# Side-chain swaps in a nanobody against tRNA (guanine(26)-N(2))-dimethyltransferase

The target is tRNA (guanine(26)-N(2))-dimethyltransferase from Pentapetalae.

Target sequence: MILLSPKPTCILFNKPINPFSKSNHPKPHHQNNTTPSSNHHISCKSEYKTERGLQFDVGDTFFRHESATGRDLAVLAAAIHKKANNDKLRVLDAMCGCGIRSLRYLVEADADFVLANDADDFHRSVVLSNLSAKVPRISEDGRGRRWLVTNDDANRVMMECCLRRDYFDFIDIDSFGSDSSFLRSAFEALRFGGLVYVTSTDGYTSGGHRPLQ

Starting nanobody sequence: AVQLQASGGGFVQPGGSLRLSCAASGFTGPFLYMGWFRQAPGKEREFVSAINTGGLMTYYADSVKGRFTISRDNSKNTVYLQMNSLRAEDTATYYCAASDYGSSAYYRERGYDYWGQGTQVTVSS

Predicted structure:
């Protein structure tokens, strides 16, 4: 059981056997819809980091080294789930940033498939570079695609996957603040018995709020 | 250049145990997969076991499940194979292998880019 705290923390939810329990929340978590683009045309940032032996480029994405333990827990939960799920693990990384969590799901939890999504398409080339350096996009043995990068609103991605019945075993939601609108969409796109891993940076909401590390 | 050095083979009686080691040099990061294959005289090389970069996922051929245990030490860039309850049919040259590219073909030779020279395991009365 993951304990909740007022600091940035990780919350694990399991999809119940009864699928009729749900709530409805719109709106994306990402706030970058007014950023001027002039500096993007002049230069591209590259900033390499190493986490758990894996080298990756953060580019100009938001990245916190201090969140590595939360990523460790997410990867561990995914690996345990794969073992318990007949060695099947399809992952949605709904707000992937530079793709480090997607990369770790692929190489440390041996995810069969990761959909790496981020609404900001400026990050696309960084995510593609980070994943392709270590994992072929198409499985060598012809068993299908190992990963896909999309750049769309996470609720739309989850809704489209649900409508196609293209469900996930594990959904990673890296939401800022107390915006929990993505949880409803996640439960719609999640296979029965699947897991949602939620990271929240708004840990200072007082009272009974308990997101924990 | 990347080099894999396998060691720990030898002569052992049926029911005995051996521990193989494979140390990698010339590569600065952890390999995404390390594994063991074996080849008996006159036979094709066959998959024995594999372990991924974090060690969270381990894989075994059916013929060795429950008897062999793979592990790795990333600080030494080394993979191990603990072989218990050895049988005559386990007699083979054991090769370690590594891949710096995350292939779903961990159970096939083509999934690995680097190979050790092998260490002989002989199980006989």

All structures and binding effects described here are predicted by computation, not measured.

## 1. Tyr33His + Asp100Thr

The starting design is the first reference. Its Tyr33, in CDR1, hydrogen bonds to target Asp110, and its Asp100, in CDR3, forms a salt bridge with target Lys134.

With both swaps introduced, predicted affinity falls sharply, and the reference stands. No reliable binding pose emerges. Histidine may be too short to replace the tyrosine hydroxyl, and threonine cannot form a salt bridge, but the two effects cannot be separated.

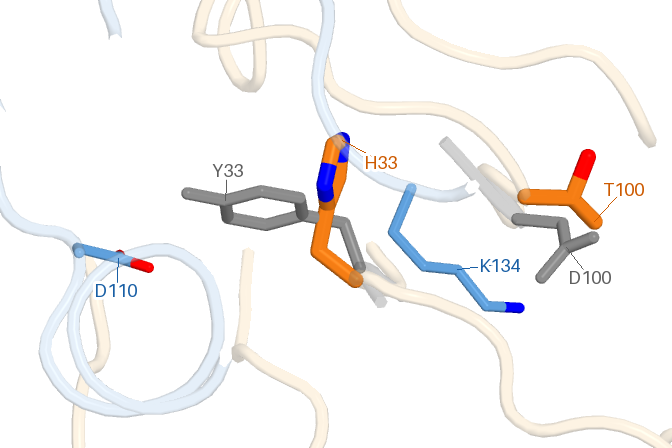
Tyr33His + Asp100Thr laid onto the reference pose near target Asp110 and Lys134, with old side chains gray, new ones orange and target residues blue. Each close-up shows one of several predicted models, with close polar atoms joined by dashes; the description keeps to bonds found in a majority of the models.

## 2. Pro30Thr + Ser104His

Binder Pro30, in CDR1, rests against target Gly53. Binder Ser104, in CDR3, hydrogen bonds to target Ser139 and Asp141.

This mutant is predicted to be a much stronger binder and becomes the reference. Thr30 keeps the glycine contact. His104 hydrogen bonds to the backbone of target Asp110, lies against target Arg143 and Arg146, and bonds to Arg143 through its own backbone. Meanwhile, binder Tyr101 loses contact with target Ala133, and binder Ser103 loses its hydrogen bond to target Glu140. The histidine ring may suit the arginines by offering a broad, polar surface, although either swap could supply the gain.

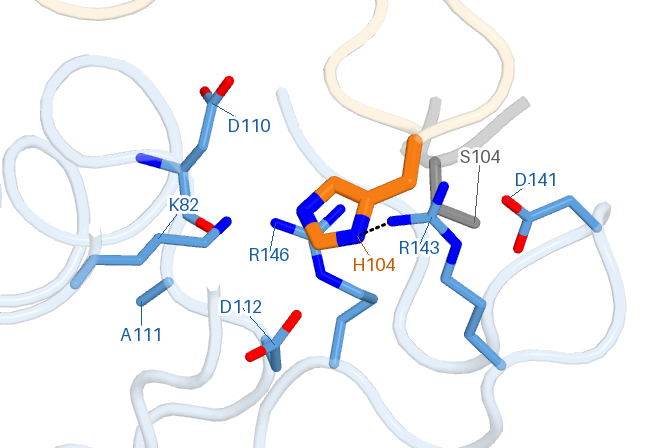
Ser104His with target Asp110, Asp141, Arg143 and Arg146.

## 3. Thr53Leu + Met57Ile

Both binder positions lie in CDR2. Thr53 touches target Val107 and Glu108, while Met57 spans target Ala79, Lys82, Lys83, Ala109 and Asp110.

In the prediction, this mutant seems to bind far less strongly than the reference, so it is set aside. Leu53 meets target Leu54 and Glu108, Ile57 retains only target Ala109 and Asp110, and binder Asn52 loses its hold on Asp110. Isoleucine, shorter than methionine and branched near the backbone, plausibly cannot reach the target helix carrying Ala79.

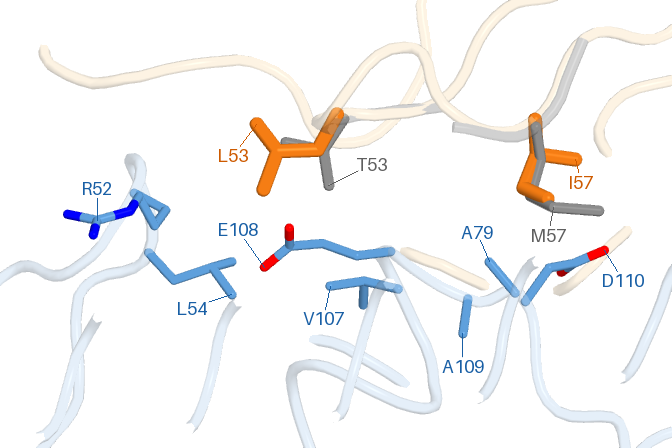
Thr53Leu + Met57Ile with target Leu54, Ala79, Glu108, Ala109 and Asp110.

## 4. Tyr33Gly + Tyr59Gly

Binder Tyr33 in CDR1 and Tyr59 in CDR2 both hydrogen bond to target Asp110, and Tyr33 also presses against it.

The pair of swaps is predicted to impair binding severely and is not kept. The model cannot place the binder with confidence. Glycine removes both rings and their hydroxyl donors, probably depriving the target carboxylate of partners, and it may also loosen the binder's backbone.

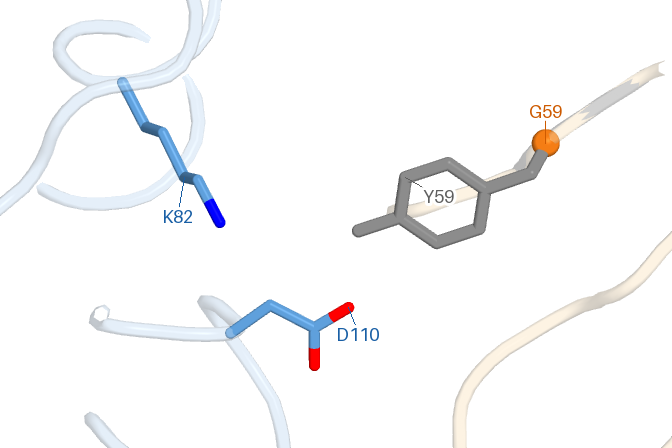
Tyr59Gly laid onto the reference pose near target Lys82 and Asp110.

## 5. Pro30's successor and Asp100: Thr30Asn + Asp100Thr

In the reference, Thr30 touches target Gly53, and Asp100 pairs with the charge of target Lys134.

Predicted affinity goes down steeply, leaving the reference unchanged. There is no dependable pose to inspect. Asp100Thr also appears in mutant 1, which casts suspicion on it, but each time it comes with another swap that could explain the loss.

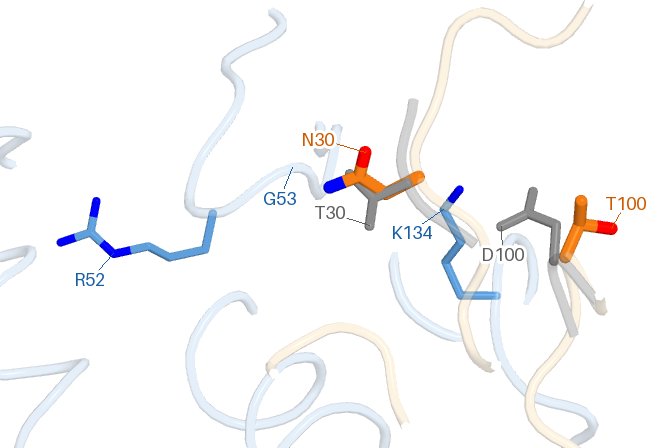
Thr30Asn + Asp100Thr with target Arg52, Gly53 and Lys134.

## 6. Leu32Trp + His104Asp

Binder Leu32, in CDR1, sits against target Val107 and Lys134. Binder His104 engages target Arg143, Arg146 and the backbone of Asp110.

Set against the reference, the mutant's computed affinity comes out far behind, and both swaps are dropped. Its placement is uncertain. Tryptophan may crowd the space that leucine fills. Aspartate might seem suited to arginines, but it lacks the ring and could be repelled by nearby target Asp112 and Asp141.

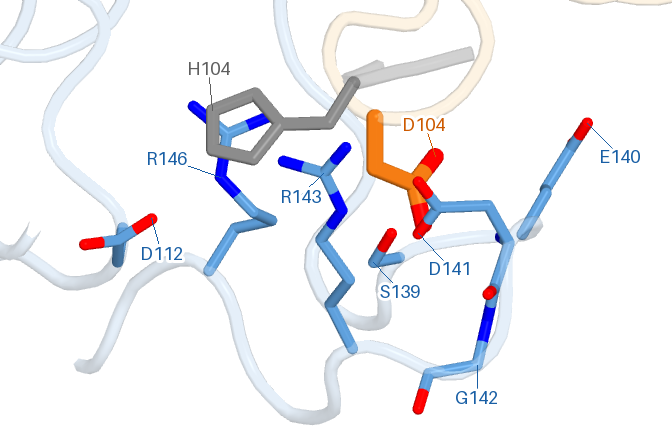
His104Asp laid onto the reference pose near target Asp112, Asp141, Arg143 and Arg146.

## 7. Tyr33Leu + Asp100Ile

These swaps put aliphatic side chains where the binder hydrogen bonds to target Asp110 and forms a salt bridge with target Lys134.

With them introduced, modelled affinity falls a long way, and the reference holds. No convincing complex results. Neither new side chain can hydrogen bond, so both are probably poor partners for charged groups, though their shares of the loss are unknown.

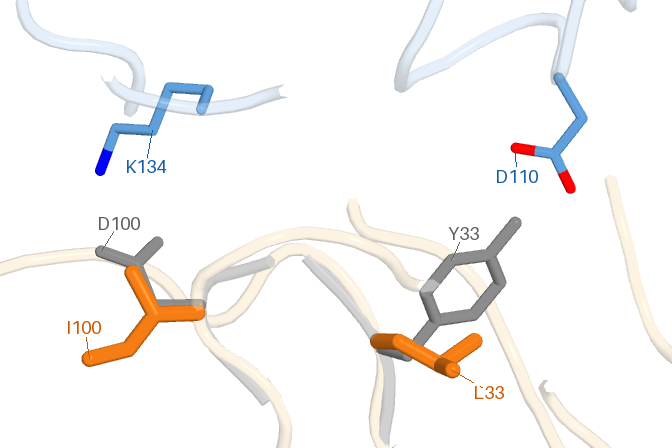
Tyr33Leu + Asp100Ile laid onto the reference pose near target Asp110 and Lys134.

## 8. Thr53Leu

Binder Thr53, which touches target Val107 and Glu108, now changes alone.

The binder with Thr53Leu is predicted to be stronger than the reference and replaces it, keeping Thr30 and His104. Leu53 contacts target Leu54 and Glu108, suggesting that a longer, nonpolar side chain gains by reaching the target leucine. Mutant 3 differs from this one only by Met57Ile, so its large loss can now be assigned to that swap.

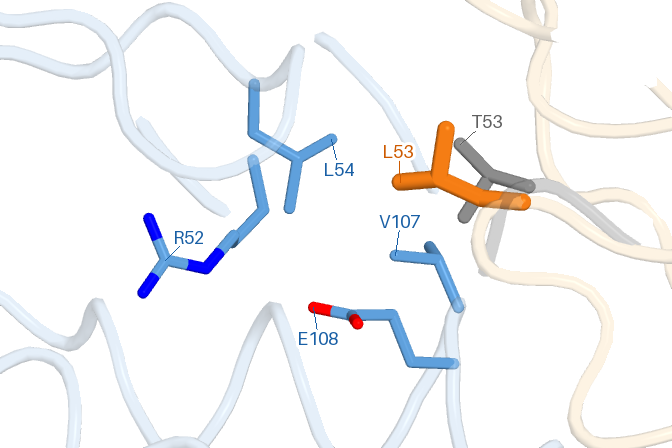
Thr53Leu with target Arg52, Leu54, Val107 and Glu108.

## 9. Leu53Arg

Binder Leu53, lying against target Leu54 and Glu108, gives way to a long, positively charged side chain.

The modelled mutant seems to bind much less strongly, so leucine stays. The binder adopts a different pose, in which Arg53 forms a salt bridge with target Asp120 and touches target Phe122. Arginine probably fits the original, partly nonpolar site poorly despite the neighboring glutamate. A new salt bridge need not mean a better interface.

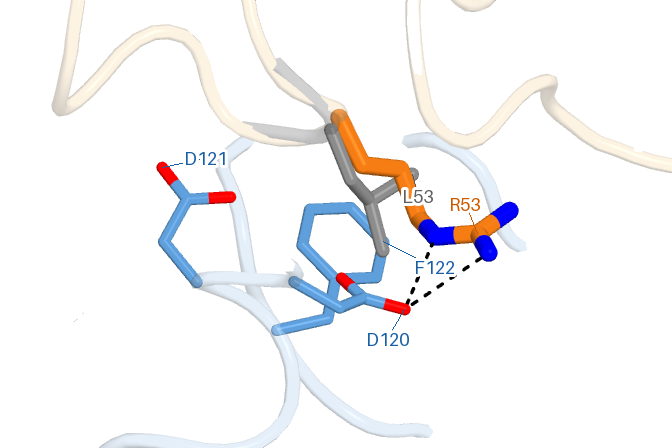
Leu53Arg near target Asp120, Asp121 and Phe122, with the old binder laid onto the mutant's pose.

## 10. Leu56Ser + Gly111Ser

Binder Leu56, in CDR2, nestles against target Leu76 and Ala79, and its backbone hydrogen bonds to target Lys83. Binder Gly111, in CDR3, makes no consistent target contact.

These swaps are expected to impair binding greatly and are discarded. The pose is unresolved. Small, polar serine would cover the target's hydrophobic helix face poorly, although replacing Gly111 could also disturb the shape of CDR3.

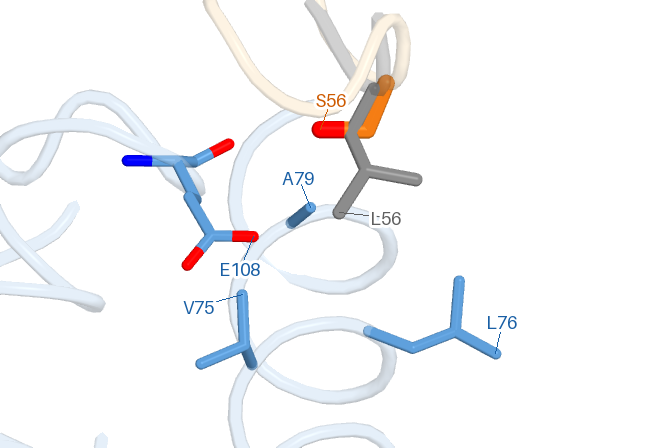
Leu56Ser laid onto the reference pose near target Val75, Leu76 and Ala79.

## 11. Asn52Arg

Binder Asn52, in CDR2, hydrogen bonds to the backbone of target Val107 and Glu108. It also touches and hydrogen bonds to target Asp110.

Predicted affinity goes down sharply, and asparagine is retained. No trustworthy pose is found, but the loss belongs to this single swap. Although the nearby acids might attract arginine, it is probably too long to reproduce the close hydrogen bonds of a compact amide.

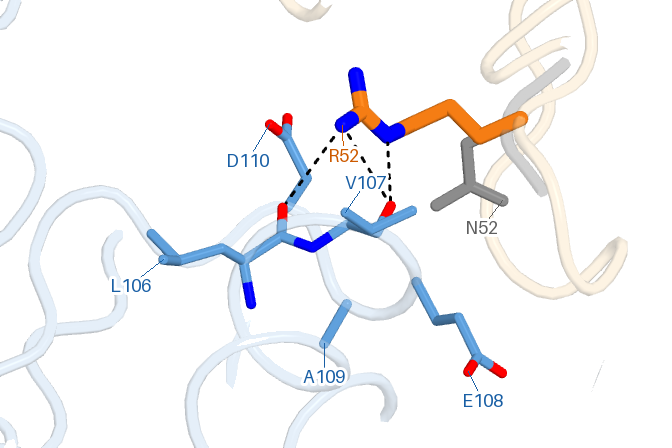
Asn52Arg with target Val107, Glu108 and Asp110.

## 12. Met57Asp + Tyr101Glu

Binder Met57 touches target Ala79, Lys83, Ala109 and Asp110. Binder Tyr101, in CDR3, lies along target Lys134, Val135 and Pro136.

The mutant's predicted affinity comes out far behind that of the reference, which stays in place. The model settles on no clear arrangement. Both swaps trade packing surface for negative charge, which is costly to remove from water, and the target lysines apparently do not compensate.

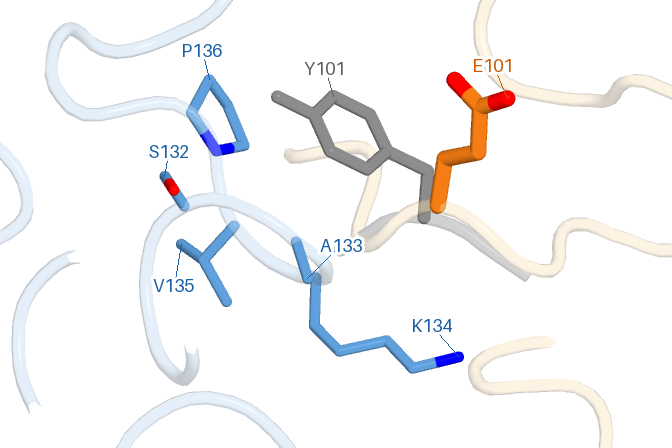
Tyr101Glu laid onto the reference pose near target Lys134, Val135 and Pro136.

## 13. Tyr33Asp + Tyr101Asp

Binder Tyr33 leans on and hydrogen bonds to target Asp110, while binder Tyr101 covers target Lys134 through Pro136.

With both aspartates introduced, computed affinity falls heavily, and neither is carried forward. The complex is too uncertain to show contacts. Binder Asp33 may repel target Asp110, and binder Asp101 lacks a ring to cover the valine and proline. Either could account for the result.

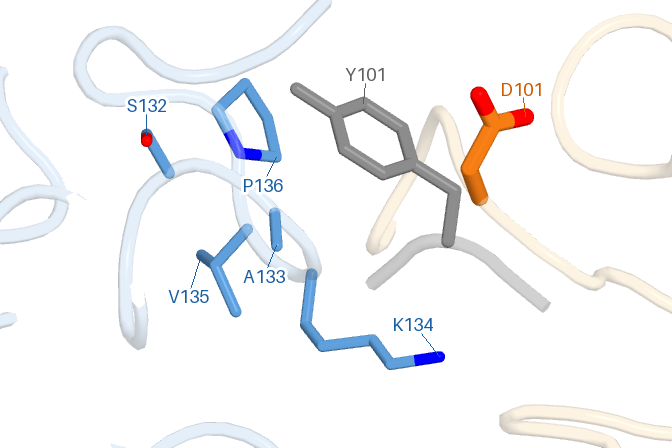
Tyr101Asp laid onto the reference pose near target Lys134, Val135 and Pro136.

## 14. Asp100Ser + Ser103Tyr

In the current reference's CDR3, Asp100 only grazes target Lys134, and Ser103 touches target Glu140.

The binder with both swaps is predicted to be stronger and becomes the reference. Ser100 still only brushes the lysine, and Tyr103 rests on the same glutamate, so the contacts do not explain the gain. Tyrosine may offer more packing surface, but neither swap is tested alone. The earlier salt bridge from position 100 appears dispensable here.

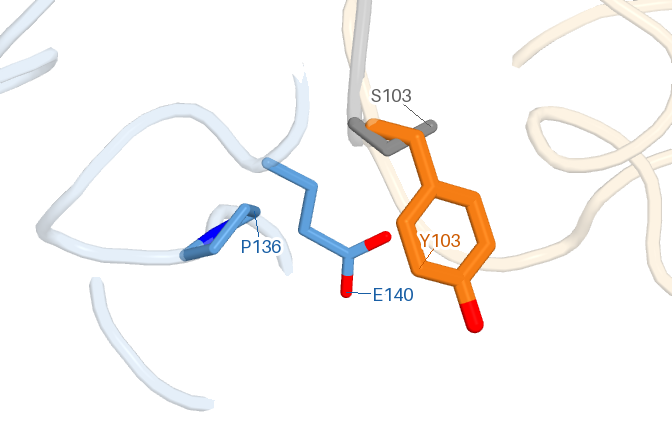
Ser103Tyr with target Pro136 and Glu140.

## 15. Leu53Asp + Tyr103Phe

Binder Leu53 contacts target Leu54 and Glu108, and binder Tyr103 lies against target Glu140.

Together, the swaps are predicted to impair binding severely, and the reference remains. No credible pose is obtained. Aspartate would put a negative charge beside a target leucine and glutamate, consistent with a preference for nonpolar packing at position 53. Loss of the Tyr103 hydroxyl may also contribute.

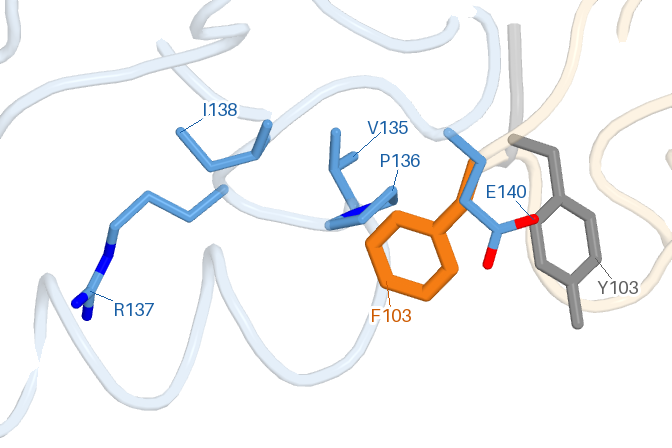
Tyr103Phe laid onto the reference pose near target Pro136 and Glu140.

## What the target wants from a binder

The best design is mutant 14, which carries Pro30Thr + Thr53Leu + Asp100Ser + Ser103Tyr + Ser104His. It has a confidently modelled interface and is predicted to bind far better than the start.

Final sequence: AVQLQASGGGFVQPGGSLRLSCAASGFTGTFLYMGWFRQAPGKEREFVSAINLGGLMTYYADSVKGRFTISRDNSKNTVYLQMNSLRAEDTATYYCAASSYGYHAYYRERGYDYWGQGTQVTVSS

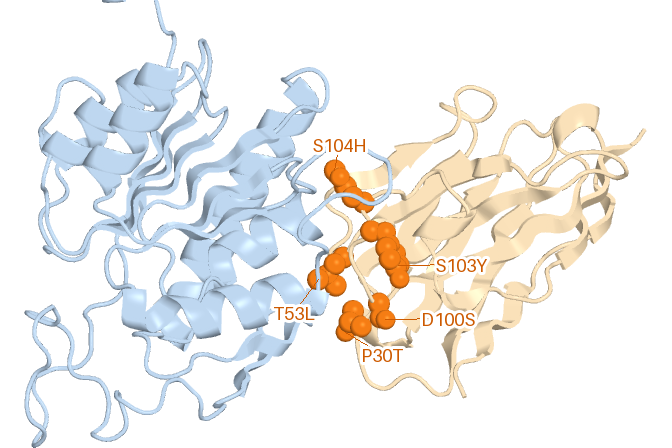
The final complex, with the target pale blue, the binder pale orange and side chains that differ from the start as orange spheres.

The predictions favor surrounding target Asp110 with neutral hydrogen bond donors: binder Tyr33, Tyr59 and a compact Asn52 that also reaches the target backbone. Beside them, they favor nonpolar side chains, with binder Leu32 against target Val107, Leu53 against target Leu54, and Leu56 and a long, flexible Met57 against the target helix around Ala79.

In CDR3, the favored design places rings along the target surface: Tyr101 over target Ala133 through Pro136, Tyr103 on target Glu140, and His104 by target Arg143 and Arg146. Binder Gly102 adds a hydrogen bond between backbones with target Lys134, and binder Tyr107 bonds to target Asp141. Binder position 100 needs no charge.

The clearest swaps to avoid in the binder are arginine at 52 or 53 and isoleucine at 57. On the less direct evidence of paired swaps, the predictions also disfavor removing the interface tyrosines, enlarging Leu32, shrinking Leu56, or putting acidic side chains at 33, 53, 57, 101 or 104.